# A Transcriptional Regulator from Salinivibrio and the Antibody Fv Built Against It

The target is a transcriptional regulator from Salinivibrio.

Target sequence: MNNSLNADEMRAELAADAFVAYVRLLSLHSSDKAQAIKEIAGCTGKSEVTVRGWQKRGVQGRDNAVVMCQFAQLRGFYFGIHMLMPTEKVVARYIDIERARLGYAA

Starting design, heavy chain (HC) and light chain (LC): VH: EVQLVQSGAEVKKPGESLRISCKGSGYRFSMSETSWVRQMPGKGLEWMGRIFPGFDFINYSPSFQGHVTLSADKSISTAYLQWSSLKASDTAIYYCARTRFRGEYYIDSWGQGTLVTVSS VL: DIQMTQSPSSLSASVGDRVTITCRASQSIGNDLNWYQQKPGKAPKLLIYAADNLQSGVPSRFSGRLSGTDFTLTISSLQPEDFATYYCQQANSKYDTFGQGTKVEIK

The predicted pose of the binder on its target:
């Protein structure tokens, strides 16, 4: 818990959350999660194993994130690059929020 | 710990408006899916719709489309279920629920329910 | 839309009995089927997710199984606290669907 206040760890958690949300939204527009993973693998050119790994670390590589944002638009939902690859400002905001929840000074 | 706390019971007359709330804590509300489920007296569970606040994504059950409005305020981690004009048939318990979607899709946490009574 | 047909609608059983509740999906949903327990006056509680995964804190007498589009919830040895209504729920499509519910009454 205390180590989760690290900026790199927070960025990874936010990116992973965003990727999992992307898979959910895509699965709501396709038949299921397995199909959503296949579609992401298809549009990024990565293996399904690699794509499943992003559930823990978030999307790896800006080119993959760009393609995923474009694919989302084709499927009728919006994802911004900043959601898949959190900015320093976003990470800092969530560190402040987590400190308040844990009782640290803001 | 994930918790969903709903607003208190309501007694209303037909034609009145109402908004009930569901405050989530212990998770990233904007990156989570909140569903609303109706349970009419003596009846089963009916899924009404979901909201995914971080993406302004809402989808309604066809049975509830046009009859209720879902919304959320991300700044206070609160989802809302709203009627513009209540009917006696809206008398029910309304639950909010969080859908977990890491790995699988399931409701892992439920609010305590809000009883809405609509009668003359 | 995906319809979930749950049976039986009610049953009576004695403490210690094996109880089986069935849900059938109108089309393939993989393992995207969850089971919930609801006691009178309480919110539902998750028992089984993804057809056969026991939720943390749920007694091991509860188990799930799938075969094609048929899903079962089994209580291996019914206990007094298992008197409740049970619901299945599919999470495969953009419209979630609950079964009609099965009320389990103790004789």
């Amino acid at each position: 818990m205390n180590n989760s206040l690290n900026a790199d760890e927070m960025r990874a958690e936010l990116a992973a959350d965003a990727f999992v949300a992307y898979v959910r939204l895509l699965s709501l527009h396709s038949s299921d999660k397995a199909q959503a993973i296949k579609e992401i693998a298809g549009c990024t050119g990565k293996s399904e194993v690699t794509v499943r790994g992003w559930q823990k670390r978030g999307v790896q590589g800006r080119d993959n994130a760009v393609v995923m944002c474009q694919f989302a638009q084709l499927r009728g939902f919006y994802f911004g690059i900043h959601m898949l690859m959190p900015t320093e400002k976003v990470v800092a905001r969530y560190i402040d929020i987590e400190r308040a929840r844990l009782g640290y000074a803001a | 710990e994930v918790q969903l706390v709903q607003s208190g019971a309501e007694v209303k007359k037909p034609g009145e408006s109402l908004r009930i709330s569901c405050k989530g804590s212990g998770y990233r509300f904007s990156m989570s899916e909140t569903s609303w489920v109706r349970q009419m007296p003596g009846k089963g569970l009916e899924w009404m719709g979901r909201i995914f606040p971080g993406f302004d994504f809402i989808n309604y059950s066809p049975s509830f489309q046009g009859h209720v409005t879902l919304s959320a305020d991300k700044s206070i981690s609160t989802a809302y279920l709203q009627w513009s004009s209540l009917k006696a048939s809206d008398t029910a318990i309304y639950y909010c629920a969080r859908t977990r979607f890491r790995g699988e899709y399931y409701i892992d946490s439920w609010g305590q329910g809000t009883l809405v009574t609509v009668s003359s | 839309d995906i319809q979930m047909t749950q049976s039986p609608s009610s049953l009576s059983a004695s403490v210690g009995d094996r109880v089986t509740i069935t849900c059938r999906a109108s089309q393939s949903i993989g393992n995207d089927l969850n089971w919930y327990q609801q006691k009178p006056g309480k919110a539902p509680k998750l028992l089984i997710y993804a057809a056969d995964n026991l939720q943390s804190g749920v007694p091991s007498r509860f188990s799930g199984r799938l075969s094609g589009t048929d899903f079962t919830l089994t209580i291996s040895s019914l206990q007094p606290e298992d008197f409740a209504t049970y619901y299945c729920q599919q999470a495969n499509s953009k419209y979630d669907t609950f079964g009609q519910g099965t009320k389990v009454e103790i004789k």

Every complex and every binding outcome discussed here is computed from models, not measured at the bench.

## HC CDR2 and CDR3 on the target helices

We begin with the starting design as the template and one mutation, HC F57Y. Residues are numbered straight along each chain. HC Phe57 sits in CDR2, where its ring packs against Leu25, Leu28 and His29 of the target. Tyrosine keeps the ring and adds a hydroxyl. The predicted grip of the F57Y variant on the target loosens, and by a lot. The model cannot place Tyr57 with confidence, so the contacts give us no firm reason for so large a drop. The template stays as it was.

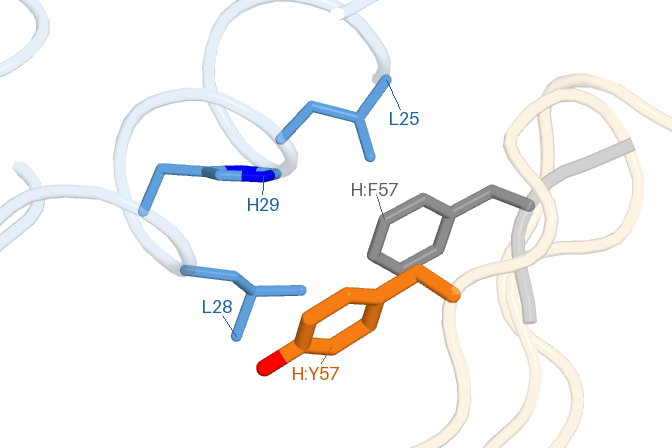
HC F57Y, with the old side chain in gray, the new one in orange and target residues Leu25, Leu28 and His29 in blue. Throughout, dashed lines are the polar contacts of just the one model drawn; the text counts only contacts that most of the models share.

Next, on the same template, we move to CDR3 and the mutation HC Y105N. HC Tyr105 lies against target Arg24 and Lys33 and hydrogen-bonds to target Ser27. Asparagine is polar too, but much smaller, and it has no ring. If the binder is given Y105N, it will likely bind the target worse, according to the prediction. Asn105 has no reliable position in the model. A plausible reading is that the small side chain cannot replace the broad surface of the tyrosine. The starting design remains the template.

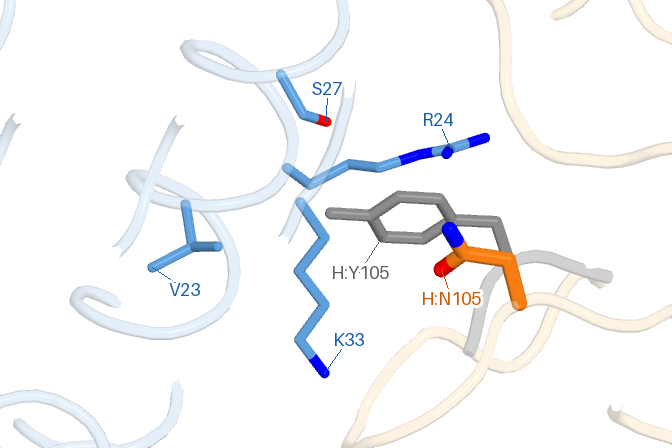
HC Y105N beside target residues Val23, Arg24, Ser27 and Lys33.

Back in CDR2, the mutation is HC F55V. HC Phe55 fills a greasy patch made by Ala21, Leu25, Phe79 and Met83 of the target. Valine is also hydrophobic, but it is smaller and not aromatic. F55V — predicted call: worse. The model gives no dependable placement for Val55, but lost bulk is a reasonable suspect. We keep the template unchanged.

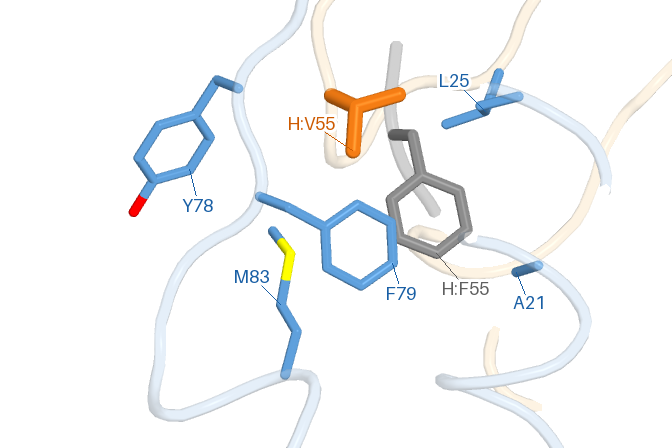
HC F55V beside target residues Ala21, Leu25, Tyr78, Phe79 and Met83.

The obvious follow-up is a larger aliphatic at the same place, HC F55L. The residue being replaced is again Phe55, with the same four target neighbors. Leucine restores some of the size that valine lacks, though not the ring. The predicted grip of the F55L variant on the target loosens, this time severely. Leu55 is not confidently placed either. With both aliphatics falling short, the aromatic ring itself may be what this patch favors. The template does not change.

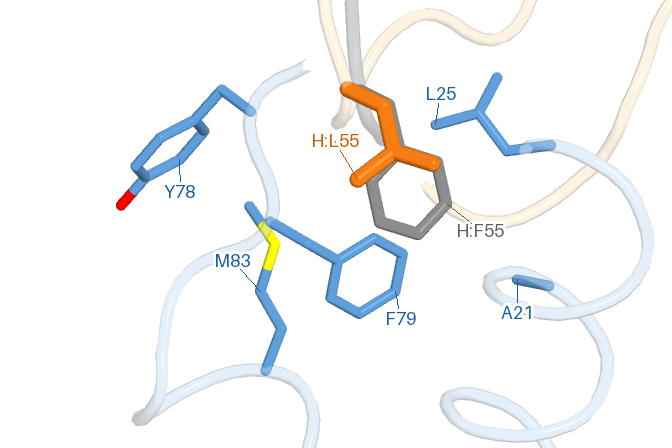
HC F55L beside target residues Ala21, Leu25, Tyr78, Phe79 and Met83.

## HC CDR3 around target Arg24

Now a finer test of HC Tyr105, still on the starting design: Y105F. The tyrosine packs on target Arg24 and Lys33 and hydrogen-bonds to Ser27. Phenylalanine keeps the ring and drops only the hydroxyl. If the binder is given Y105F, the prediction is that it will bind the target worse. Phe105 still packs on Arg24 and Lys33, and adds Val20, but it cannot make the bond to Ser27. Nearby, HC Glu104 and LC Asp32 even gain salt bridges with target Lys33. The missing hydroxyl probably costs more than those new contacts return. The template holds.

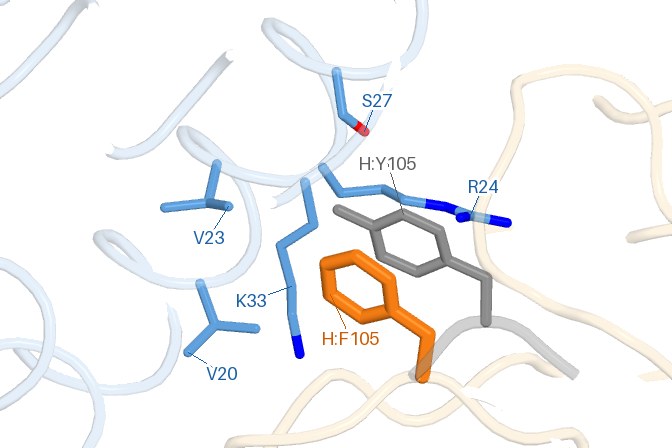
HC Y105F beside target residues Val20, Val23, Arg24, Ser27 and Lys33.

A few residues away in the same loop comes HC F101M. HC Phe101 packs on Val20, Ala21 and Arg24 of the target. Methionine is hydrophobic as well, but it is flexible rather than flat. F101M — predicted call: better. Met101 keeps Ala21 and Arg24 and gives up Val20, while the side chain of neighboring HC Arg102 gains a hydrogen bond to the backbone of target Gln55. Perhaps the flexible side chain suits this spot and its neighbors better than a rigid ring does. This variant becomes the new template.

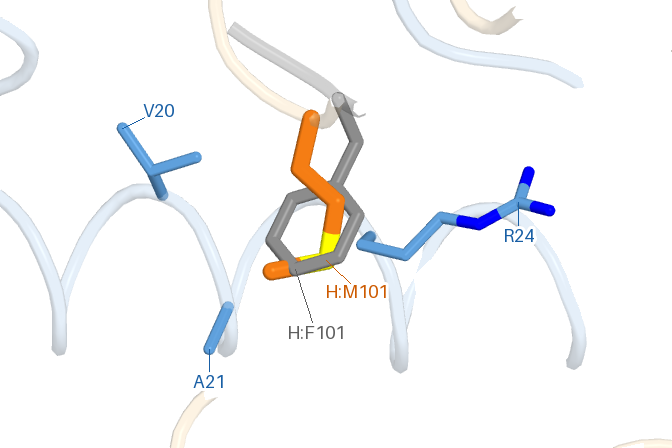
HC F101M beside target residues Val20, Ala21 and Arg24.

## HC CDR2 over target Ala21 and Leu25

With Met101 in place, we return to position 55 and try HC F55Y. Phe55 still packs on target Ala21, Leu25, Phe79 and Met83. Tyrosine preserves the ring and adds a polar group. The predicted grip of the F55Y variant on the target tightens. Tyr55 keeps all four contacts. Around it, HC Met31 reaches target Leu14 and Asp17, and the side chain of LC Asn92 hydrogen-bonds to the backbone of target Ser31. The ring seems to do the same work as before, though the contacts do not show what the hydroxyl itself contributes. F55Y joins F101M in the template.

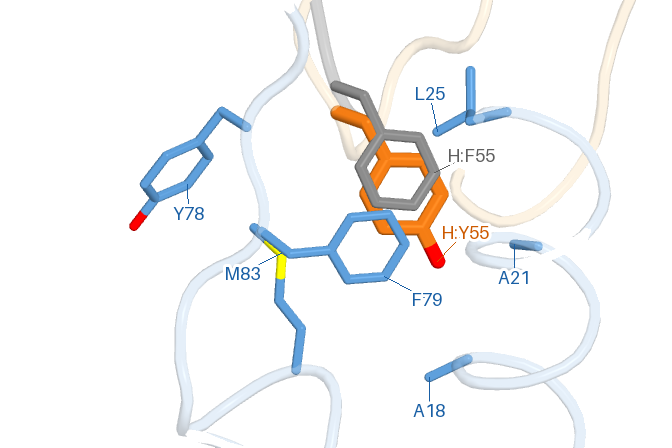
HC F55Y beside target residues Ala18, Ala21, Leu25, Tyr78, Phe79 and Met83.

The neighboring aromatic, HC Phe52, is next, with the mutation F52A. In this template Phe52 packs on target Arg24 and Leu25. Alanine removes nearly the whole side chain. If the binder is given F52A, it will likely bind the target much worse, by this prediction. Ala52 makes no lasting contact with the target. The disturbance also spreads: HC Arg28 loses its salt bridge with target Glu13, and HC Met31 lets go of Leu14 and Asp17. The likely cause is simply the lost bulk. The template is kept.

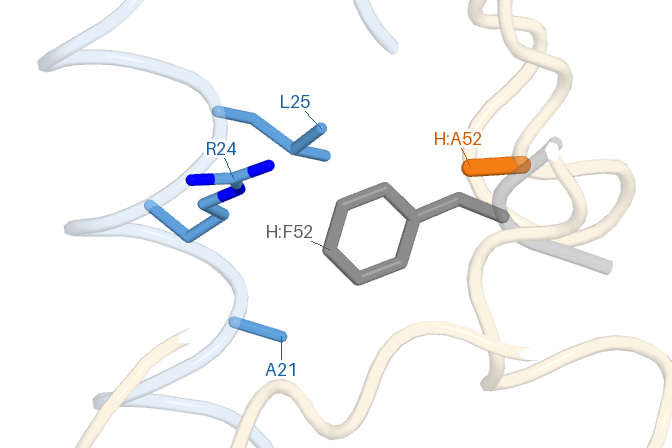
HC F52A beside target residues Ala21, Arg24 and Leu25.

Here is a good one to guess: HC R50L. HC Arg50 packs on target Leu28, but it also sits close to target Arg24, another positive charge. Leucine would remove that clash of like charges and offer a greasy side chain to Leu28. R50L — predicted call: much worse. Leu50 has no trustworthy pose, and the contacts do not explain the result. What we can say is that a like charge nearby does not, on its own, make a residue a liability. Arg50 stays in the template.

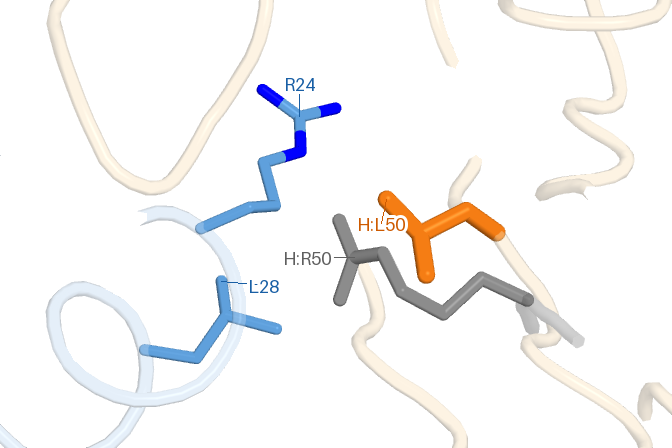
HC R50L beside target residues Arg24 and Leu28.

## HC and LC CDR3 near target Arg24

We return to position 105 with HC Y105V. In the current template Tyr105 packs on Arg24, Ser27 and Lys33 of the target. Valine is small, aliphatic and unable to hydrogen-bond through its side chain. The predicted grip of the Y105V variant on the target loosens dramatically. Val105 holds on to Arg24 alone. It is probably too small to cover the surface that tyrosine covers. The template is unchanged.

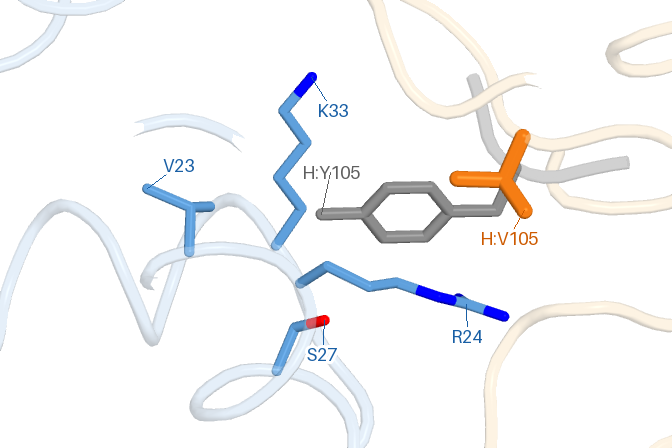
HC Y105V beside target residues Val23, Arg24, Ser27 and Lys33.

Across in the light chain, the mutation is LC D96W, in CDR3. LC Asp96 has no steady contact with the target, so here a small acid gives way to a large aromatic. If the binder is given D96W, it will likely bind the target better, again as a prediction. Yet Trp96 only grazes target Arg24. Elsewhere HC Phe52 picks up Ala21, while LC Asn92 loses its bond to the Ser31 backbone. The added aromatic surface may help, but contacts this thin explain little of the gain. D96W enters the template, alongside F101M and F55Y.

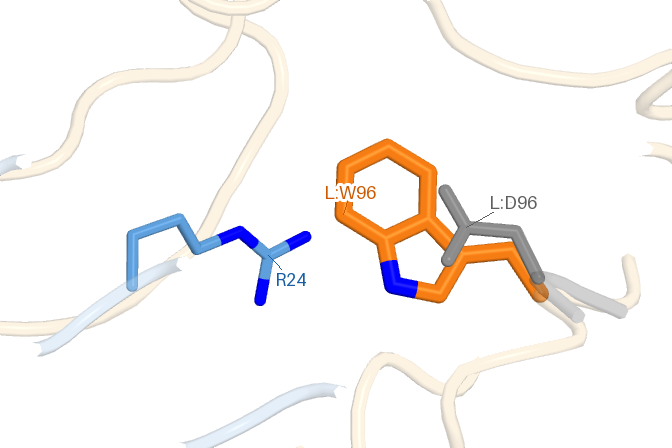
LC D96W beside target residue Arg24.

## HC CDR1, CDR2 and CDR3 in combination

Now two mutations arrive together: HC R28K in CDR1 and HC Y105I in CDR3. Arg28 forms salt bridges with target Glu13 and Asp17 and packs on Leu14 and Tyr94. Tyr105 packs on target Arg24 and Lys33. R28K plus Y105I — predicted call: worse. Lys28 reproduces every listed contact of the arginine, as its matching charge would allow. Ile105 keeps Arg24 but loses Lys33. That makes position 105 the more visible change, but the pair was modeled together, so neither mutation can be blamed alone. The template stands.

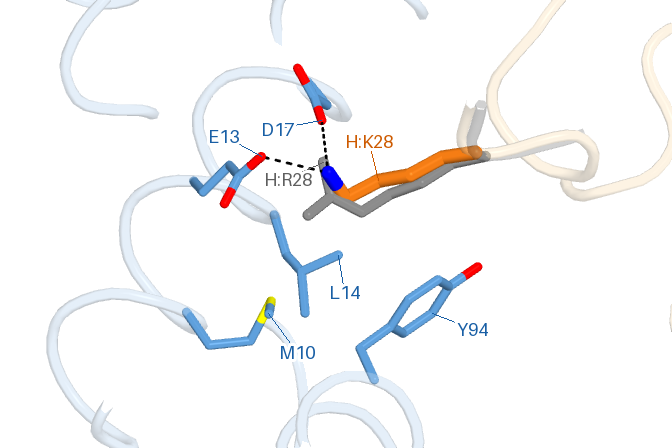
HC R28K beside target residues Met10, Glu13, Leu14, Asp17 and Tyr94.

Another pair follows, HC Y55V with HC T99Y. Tyr55 packs on target Ala21, Leu25, Phe79 and Met83, whereas Thr99, in CDR3, has only a glancing contact with Arg24. One mutation removes a ring and the other adds one. The predicted grip of this double variant on the target loosens greatly. Neither new side chain is placed with confidence. Losing the ring at 55 may well contribute, but the two effects cannot be separated. We carry neither forward.

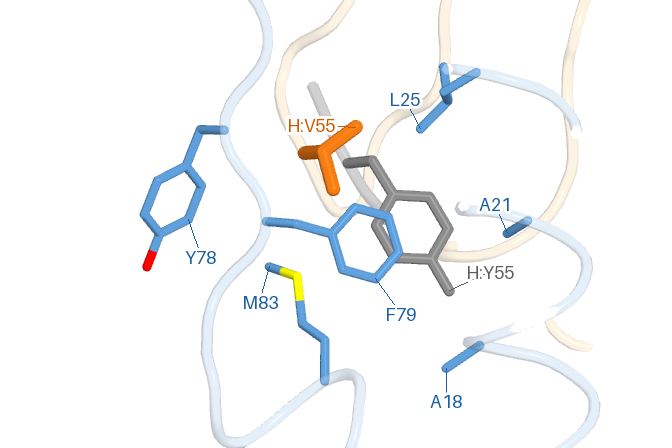
HC Y55V beside target residues Ala18, Ala21, Leu25, Tyr78, Phe79 and Met83.

Position 105 comes up once more, with HC Y105R. The tyrosine packs on target Arg24 and Lys33, both positively charged. Arginine is long and can hydrogen-bond, but it brings a positive charge of its own. If the binder is given Y105R, the prediction is much worse binding to the target. Arg105 does touch Arg24 and hydrogen-bonds to Ser27. Meanwhile, HC Met31, Arg50 and Phe57 lose contacts with Ala18, Leu28 and His29 respectively. Repulsion between like charges is the likely problem. The template keeps its tyrosine.

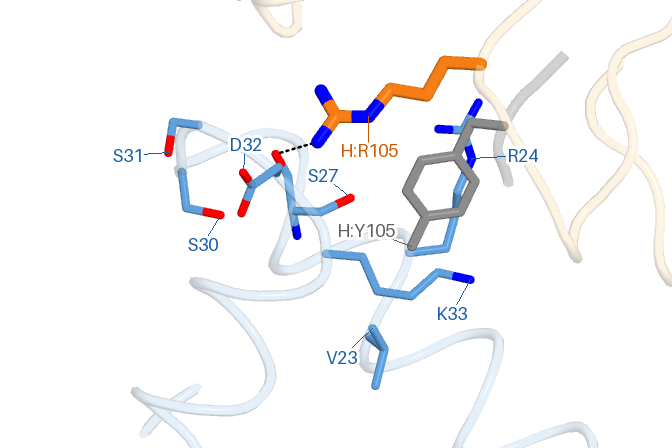
HC Y105R beside target residues Val23, Arg24, Ser27, Ser30, Ser31, Asp32 and Lys33.

## HC CDR2 and LC CDR3 at the target's His29 and Asp32

This variant combines HC F57Y with LC N92K. Phe57 packs on target Leu25, Leu28 and His29, and LC Asn92 just brushes Ser31. The tyrosine is the same change we met at the outset, now on a different template and with a lysine beside it. F57Y plus N92K — predicted call: better. Tyr57 keeps its three contacts, adds Phe77 and hydrogen-bonds to His29. The side chain of Lys92 hydrogen-bonds to the Ser31 backbone and forms a salt bridge with Asp32, a natural match of opposite charges. We cannot divide the credit between the two, nor tell whether the lysine or the altered template lets Tyr57 succeed here. Both mutations are carried forward.

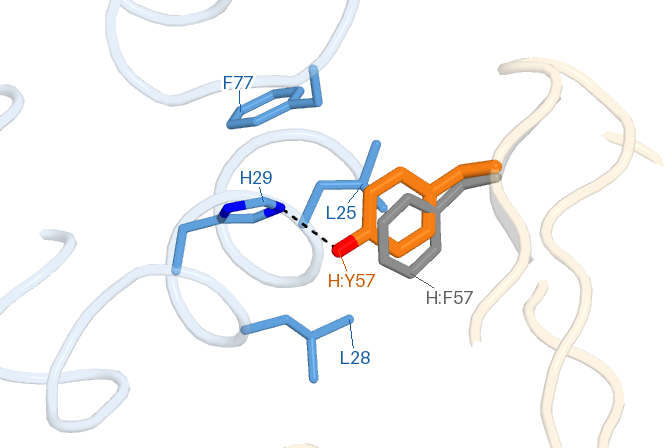
HC F57Y beside target residues Leu25, Leu28, His29 and Phe77.

## The complete interface

That variant is the overall best, predicted to bind far better than the starting design. It carries HC F55Y, F57Y and F101M, with LC N92K and D96W.

Final design: VH: EVQLVQSGAEVKKPGESLRISCKGSGYRFSMSETSWVRQMPGKGLEWMGRIFPGYDYINYSPSFQGHVTLSADKSISTAYLQWSSLKASDTAIYYCARTRMRGEYYIDSWGQGTLVTVSS VL: DIQMTQSPSSLSASVGDRVTITCRASQSIGNDLNWYQQKPGKAPKLLIYAADNLQSGVPSRFSGRLSGTDFTLTISSLQPEDFATYYCQQAKSKYWTFGQGTKVEIK

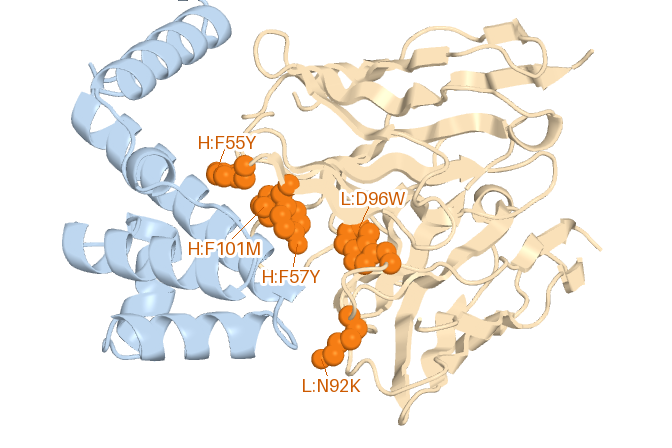
The whole final complex, with the target in pale blue, the binder in pale orange and the side chains that differ from the start as orange spheres.

## What this target wants from a binder

The predictions favor an aromatic heavy-chain surface over the target's helices. At HC 55, keep a ring: tyrosine does better than phenylalanine, while valine and leucine fall short. At HC 52, keep the phenylalanine's bulk, remembering that only alanine was tried against it. At HC 57, an aromatic suits the pocket around Leu25, Leu28 and His29, but tyrosine's value depends on its context, as its two outcomes show.

HC 105 favors tyrosine. Phenylalanine, asparagine, valine and arginine all score as losses there, and isoleucine does too, though alongside R28K. Size and ring matter, and the hydroxyl probably does as well, even though its bond to Ser27 is not seen in the final model. HC 101 prefers flexible methionine to phenylalanine.

Charge needs matching. HC Arg28 and Arg102 pair with target acids, and HC Glu33 pairs with Arg24. LC Lys92 meets Asp32, though its benefit was never separated from that of Tyr57. Avoid adding a positive charge at HC 105, but leave HC Arg50 alone despite its closeness to Arg24. LC Trp96 is favored over aspartate, for reasons the contacts leave mostly open.